User: This site on a Bacillaceae ribosomal-protein-alanine N-acetyltransferase mixes aromatic rings with acidic and basic side chains. How can a 66-residue minibinder cover the greasy parts while satisfying the charges?

Target: MKHIFGKMPTLETDRTLLRPIDHHDAEDMFEYASKHEVADQVTWPVHQTIEDTHQFIDIVLDRYQYGKVAPWGIYHKQDKKIIGTADFVWWNSDHSVAEIGYVLSPEYWGQGIVPEVVKTIVDFGFNEMNLVRIQAKCFDHNPNSERVMQKVGMEYEGLMKKRYYVKGEYKTIKIYAIVK

Starting binder: MSTSKAHRLLLRLANIARFFDGGDDDDVKELRKKAEAIIRYVEEHPEEFTDEEAEELKRTYDNLFR

A model of the two together, with the target as the first chain:
Amino acid sequence: MKHIFGKMPTLETDRTLLRPIDHHDAEDMFEYASKHEVADQVTWPVHQTIEDTHQFIDIVLDRYQYGKVAPWGIYHKQDKKIIGTADFVWWNSDHSVAEIGYVLSPEYWGQGIVPEVVKTIVDFGFNEMNLVRIQAKCFDHNPNSERVMQKVGMEYEGLMKKRYYVKGEYKTIKIYAIVK
Amino acid sequence: MSTSKAHRLLLRLANIARFFDGGDDDDVKELRKKAEAIIRYVEEHPEEFTDEEAEELKRTYDNLFR
């Protein structure tokens, strides 16, 4: 298999660049990652200090170095800053399946940015990674994420009850997929 | 929230777990080793964590990586 992520590709949408992140992006990323409004929708704890954000960036840089799937930064072209991340969370190349994830700054919600980004990543997955299935998960109480999955053409596949122990409680998740 | 160190380890477990579920066997094995090293550290340094912090870290690991 060709090492598609041997050099992390840059993707472009109408309003964004999907580009590699580095430690220069930490302040932009900490701005949204430190908000409980954001953390309540994801499995990871809120970032309490910028060092938490640098720790995440270190993990991402390590994955870039070894050609593994890893987050793109969502760079807003007009505002010239990182406003979120989007990625293939994992990729099983033997089965041609991957899962996507994303997070966006609340200041940019409601503008159609996530569907714009996710459609581009889904197209990359089908056309460049030869995937046959792309899936996404959200908490059962996250209608914004669910609406994104629906807008990009994913179909609901089920509910995984109490799938994760997250921040002191068991969380139920919905799974969506788009199949070639 | 707990101490800064316990919080950072919980965050690190969650960040590792993000990539764990469903990936290639070699990637999953490497990610599990990283998560196991965190729990080994907690077990080897009981003076750095309260009982509640250590239990939360262990439970988080069991739920994410078992």

Advisor: Each candidate tests swaps in the binder against the parent, the best design so far. All structures and outcomes come from computed predictions, not measurements.

User: What do Gly22Phe and Leu31Ile do to binding?

Advisor: Gly22, in a loop, hydrogen-bonds through its backbone to target Asn92, while Leu31 in helix 2 grazes target Arg63. The pair impairs predicted binding. Phe22 adds packing against target Trp90, Asn92 and His95, but binder Asp21 loses its salt bridge to target Arg163, perhaps because the loop shifts.

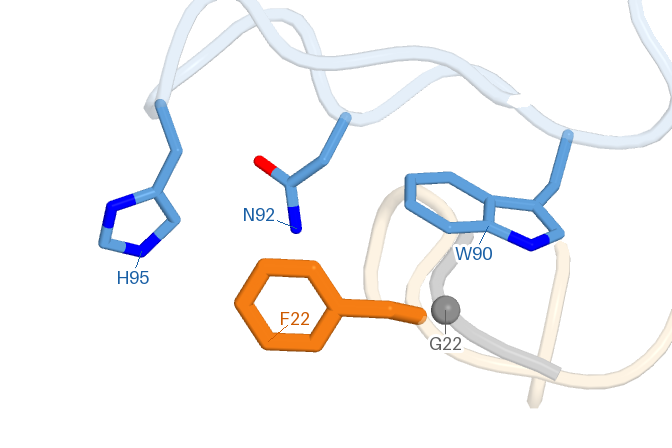
Gly22Phe, with the old residue gray, the new orange, and target Trp90, Asn92 and His95 blue. Throughout, dashed lines are the polar contacts of just the one model drawn; the text goes by what most predictions agree on, which may be fewer bonds.

User: Do Leu11Ala and Arg59Asn give better affinity than the parent?

Advisor: Leu11 in helix 1 rests on target Pro45, His47 and Asp52; Arg59 in helix 3 lies against target Tyr165 and Tyr170. Predicted affinity is poorer. Ala11 keeps only Pro45 and Asn59 scarcely reaches Tyr165, so lost packing is the likely cost.

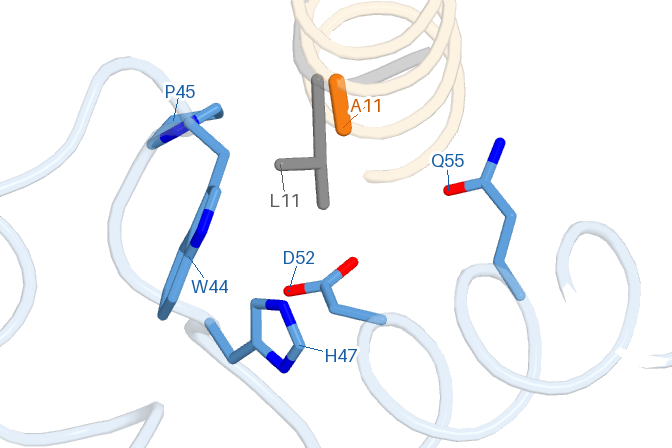
Leu11Ala beside target Pro45, His47 and Asp52.

User: Does binding go down after Phe20Tyr and Lys29Glu?

Advisor: Neither original residue, in helices 1 and 2 respectively, steadily touches the target. Predicted binding stays level, and the parent is kept. The replacements make no lasting contact either, which probably explains it.

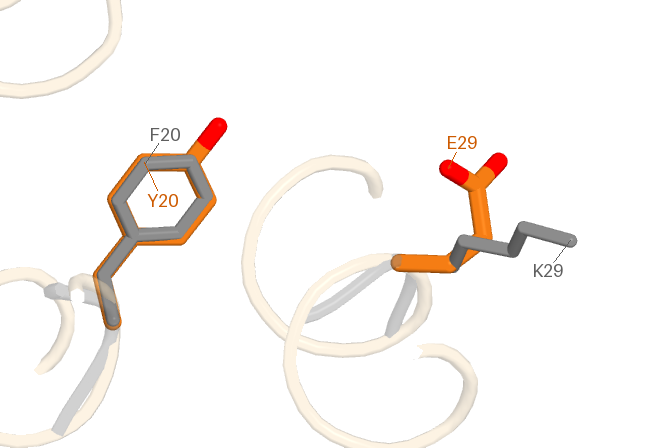
Phe20Tyr and Lys29Glu, with no target residue close enough to draw.

User: Up, down or flat for Leu11Ile, Phe19Val and Arg59Lys?

Advisor: Leu11 and Arg59 sit as before, and Phe19 in helix 1 leans on target Arg63 and Pro71. Modelled binding goes up, making this the parent. Ile11 keeps target Pro45 and Asp52, Lys59 keeps both tyrosines, and Val19 only brushes target Val89 and Trp90. Binder Asp21 gains a hydrogen bond to target Tyr164. Less bulk may let helix 1 settle better, though no single swap can take credit.

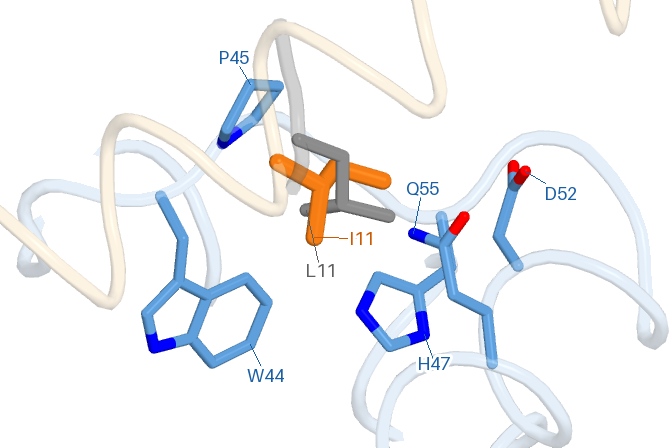
Leu11Ile near target Pro45, His47 and Asp52.

User: Which way does affinity move with Asp21Ser, Glu30Tyr and Glu56Arg?

Advisor: Asp21 in helix 1 pairs with target Lys137 and Arg163, Glu30 in helix 2 skims target Lys68, and Glu56 in helix 3 hydrogen-bonds to target Tyr165 and Gly168. Predicted affinity stays put, as does the parent. New hydrogen bonds, from Ser21 to target Trp90 and Tyr30 to target Asp62, may offset the lost contacts.

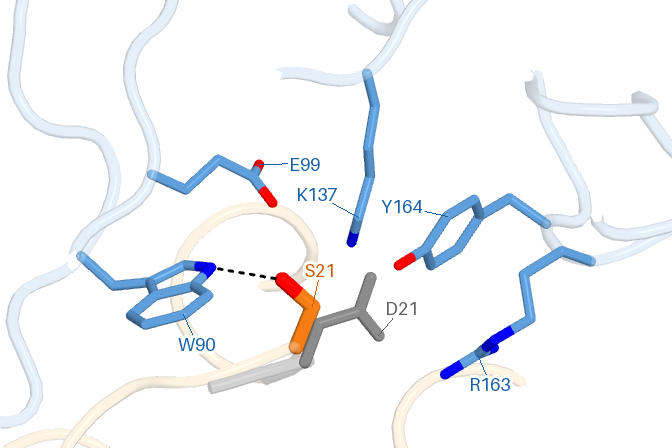
Asp21Ser among target Trp90, Lys137, Arg163 and Tyr164.

User: Explain what Asn15Tyr does.

Advisor: Asn15 in helix 1 touches target Phe56. The swap enhances predicted binding and is carried forward. Tyr15 spans target Phe56, Ile59 and Arg63 and hydrogen-bonds to that arginine. Its ring probably covers nonpolar surface that the small amide leaves exposed.

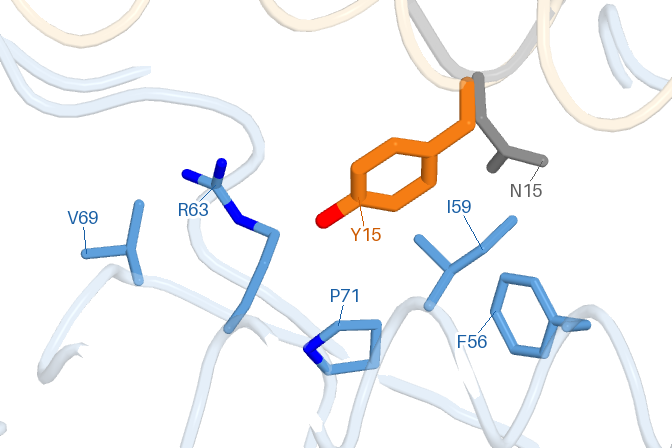
Asn15Tyr beside target Phe56, Ile59 and Arg63.

User: Do Ile11Leu and Val19Phe improve on this parent's affinity?

Advisor: Ile11 contacts target Pro45 and Asp52; Val19 lightly touches target Arg63, Val89 and Trp90. Computed affinity is poorer. Leu11 regains target His47 and Phe19 presses on Arg63 and Trp90, but binder Tyr15 loses its hydrogen bond to Arg63. The two rings may compete for room.

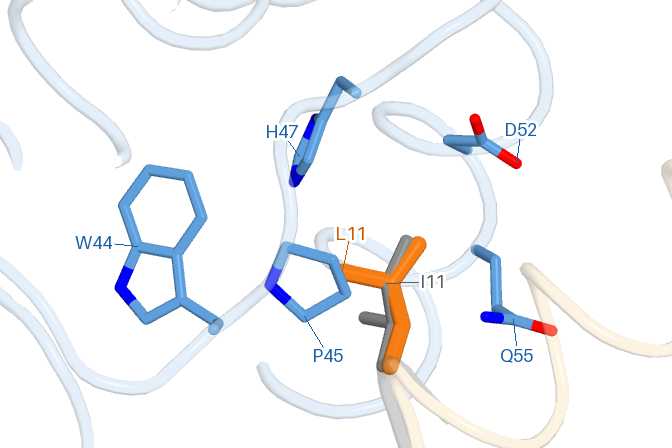
Ile11Leu near target Pro45, His47 and Asp52.

User: Does binding drop with Val19Phe and Asp21Glu?

Advisor: Val19 has those same light contacts, and Asp21 engages target Lys137, Arg163 and Tyr164. Yes, predicted binding drops. Glu21 keeps these partners, while Phe19 meets target Arg63 and Pro71. Binder Tyr15 again loses its Arg63 hydrogen bond and also leaves target Ile59. That suggests crowding by Phe19, although neither candidate isolates it.

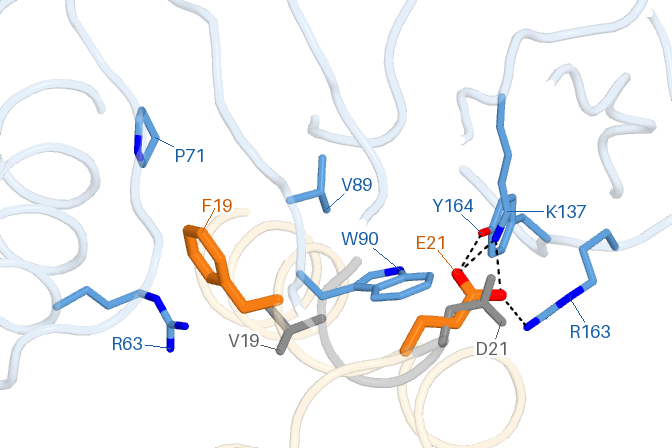
Asp21Glu and Val19Phe with target Arg63, Pro71, Lys137 and Arg163.

User: Is binding up, down or flat with Arg8Lys and Ala14Gln?

Advisor: In helix 1, Arg8 contacts target Gln55 and Ala14 sits on target Trp44. The prediction is up, and both swaps join the parent. Lys8 adds a salt bridge to target Asp52 and packing against Glu51. Gln14 lies against target Thr43 and Trp44 and hydrogen-bonds to the backbone of Tyr165. Either new polar link could contribute.

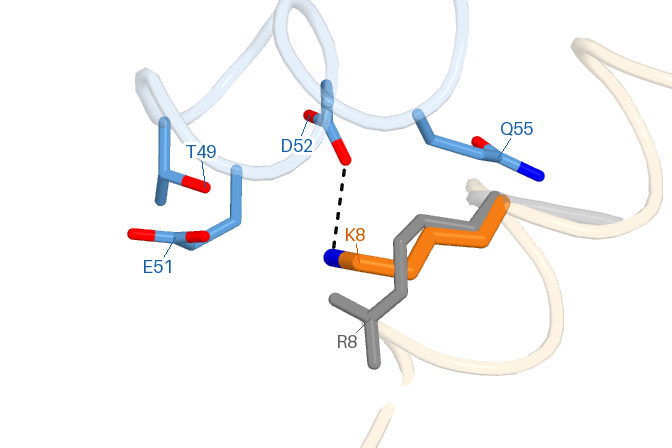
Arg8Lys beside target Glu51, Asp52 and Gln55.

User: Where do Lys8Arg, Gln14Val and Leu31Val take affinity?

Advisor: Lys8 and Gln14 hold those polar links, while Leu31 hardly reaches target Arg63. Expected affinity moves downward. Arg8 lacks the salt bridge, and Val31 has no steady contact. Val14 touches target Thr43, Trp44 and Val166, but its side chain cannot hydrogen-bond. The packing apparently fails to replace the polar links.

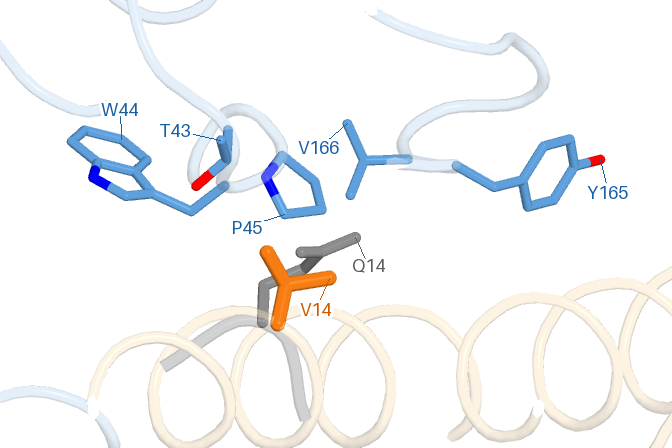
Gln14Val among target Thr43, Trp44, Tyr165 and Val166.

User: What does Gly22Leu do to binding?

Advisor: Gly22 now just brushes target Trp90 and Asn92. The swap greatly impairs predicted binding. Leu22 rests on Trp90, but salt bridges vanish between binder Lys8 and target Asp52, and binder Asp24 and target Lys2. Together with the phenylalanine candidate, this suggests the loop needs glycine's small size or backbone freedom.

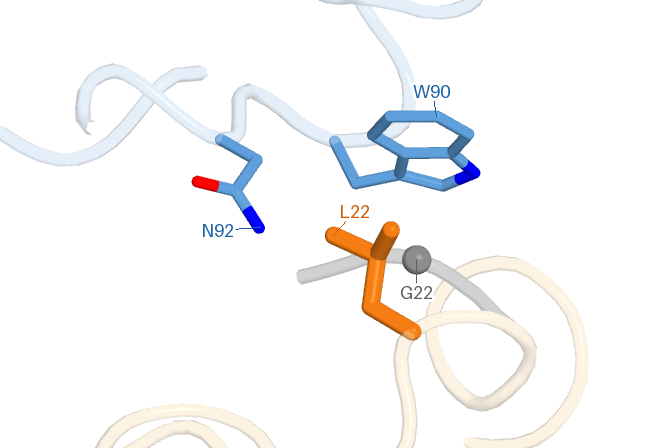
Gly22Leu beside target Trp90 and Asn92.

User: Do Asp21Ile, Asp27Glu and Lys59Val beat the parent's affinity?

Advisor: Asp21 bridges to target Lys137 and Arg163, Asp27 in helix 2 pairs with target Arg63, and Lys59 touches target Tyr165. Predicted affinity is far poorer. Glu27 and Val59 keep those partners, but Ile21 makes only glancing contact. A greasy side chain probably suits this charged spot badly, whereas serine can still hydrogen-bond.

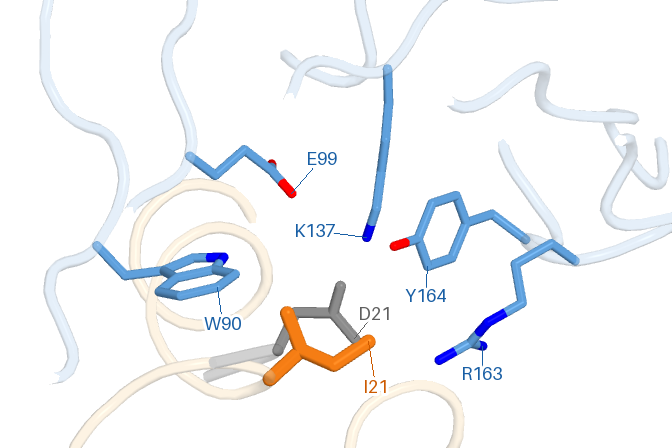
Asp21Ile among target Glu99, Lys137, Arg163 and Tyr164.

User: Does binding fall after His7Asn, Arg18Tyr and Glu56Asn?

Advisor: In helix 1, His7 contacts target Pro45, Val46 and Gln48, and Arg18 forms a salt bridge with target Asp87. Glu56 bonds to the backbone of target Lys167. Yes, modelled binding falls sharply. Asn7 keeps its partners and adds target Asp52, Tyr18 offers Asp87 only a hydrogen bond, and Asn56 loses the backbone bond. The missing charge pair is a plausible cause.

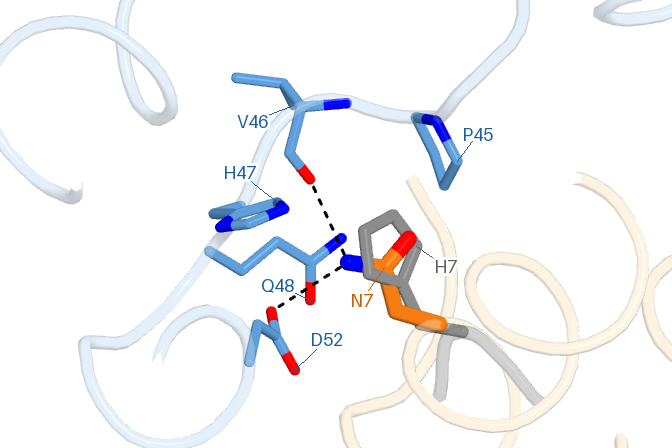
His7Asn near target Pro45, Val46, Gln48 and Asp52.

User: Up, down or flat for Leu10Met?

Advisor: Leu10 in helix 1 lies against target Pro45. Predicted binding is flat, so leucine stays. Met10 covers the same proline, apparently doing the same nonpolar job.

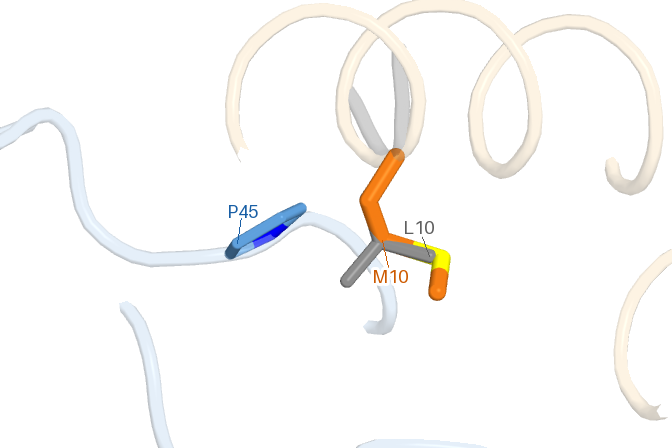
Leu10Met beside target Pro45.

User: Which direction does affinity take with Gln14Phe and Leu31Lys?

Advisor: Gln14 bonds to the backbone of target Tyr165, and Leu31 grazes target Arg63. Predicted affinity moves steeply downward. Phe14 covers target Thr43, Trp44, Pro45 and Val166 but forfeits that bond, while Lys31 brings positive charge against Arg63. Either could hurt.

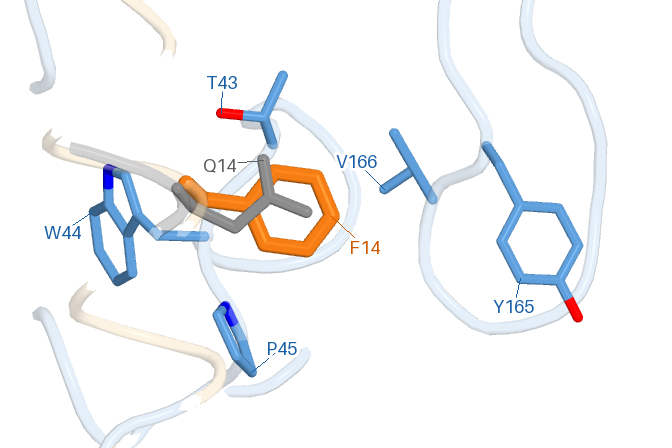
Gln14Phe among target Thr43, Trp44, Pro45, Tyr165 and Val166.

User: Explain the effect of Leu10Tyr, Arg18Asn and Asn63Arg.

Advisor: Leu10 touches target Pro45, Arg18 pairs with target Asp87, and Asn63 in helix 3 hydrogen-bonds to the backbones of target Arg163 and Tyr165. The combination severely impairs predicted binding. Tyr10, Asn18 and Arg63 hydrogen-bond to target Lys167, Thr43 and Tyr170 respectively, seemingly a poor exchange for the salt bridge and original backbone bonds.

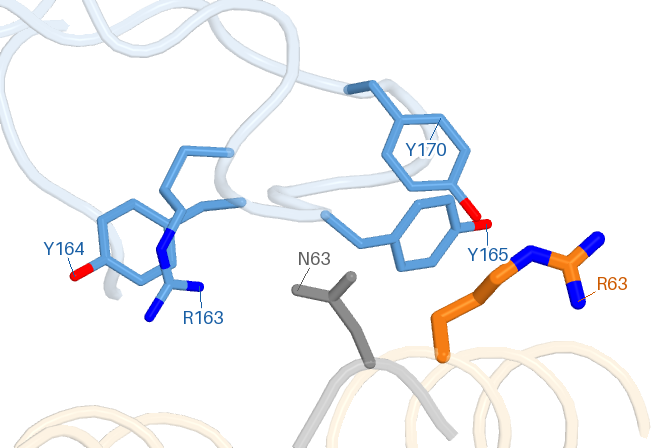
Asn63Arg beside target Arg163, Tyr164, Tyr165 and Tyr170.

User: Which design comes out best?

Advisor: The one carrying Arg8Lys, Leu11Ile, Ala14Gln, Asn15Tyr, Phe19Val and Arg59Lys. It is predicted to bind far better than the start, with a confidently modelled interface.

Final binder: MSTSKAHKLLIRLQYIARVFDGGDDDDVKELRKKAEAIIRYVEEHPEEFTDEEAEELKKTYDNLFR

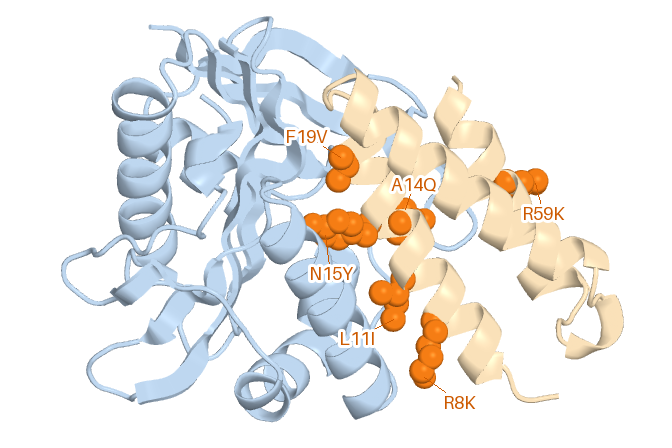
The final complex, with the target pale blue, the binder pale orange and changed side chains as orange spheres.

User: What does this target want from a binder?

Advisor: The predictions favor an interface carried mainly by helix 1. The clearest evidence, from single swaps, supports tyrosine at binder position 15, against target Phe56, Ile59 and Arg63, and glycine at 22. Position 10 accepts leucine or methionine.

Grouped swaps suggest matching charges: lysine at 8 for target Asp52, arginine at 18 for target Asp87, and aspartate, or perhaps another small polar residue, at 21 near target Lys137 and Arg163. They also favor amides at binder positions 14 and 63 to bond with the target's backbone, compact branched side chains at 11 and 19, and lysine at 59 against target Tyr165.

The predictions discourage bulk at binder positions 19 and 22, greasy replacements for Gln14 or Asp21, and possibly positive charge at 31. Here, extra packing tends not to pay when it costs a salt bridge or backbone hydrogen bond.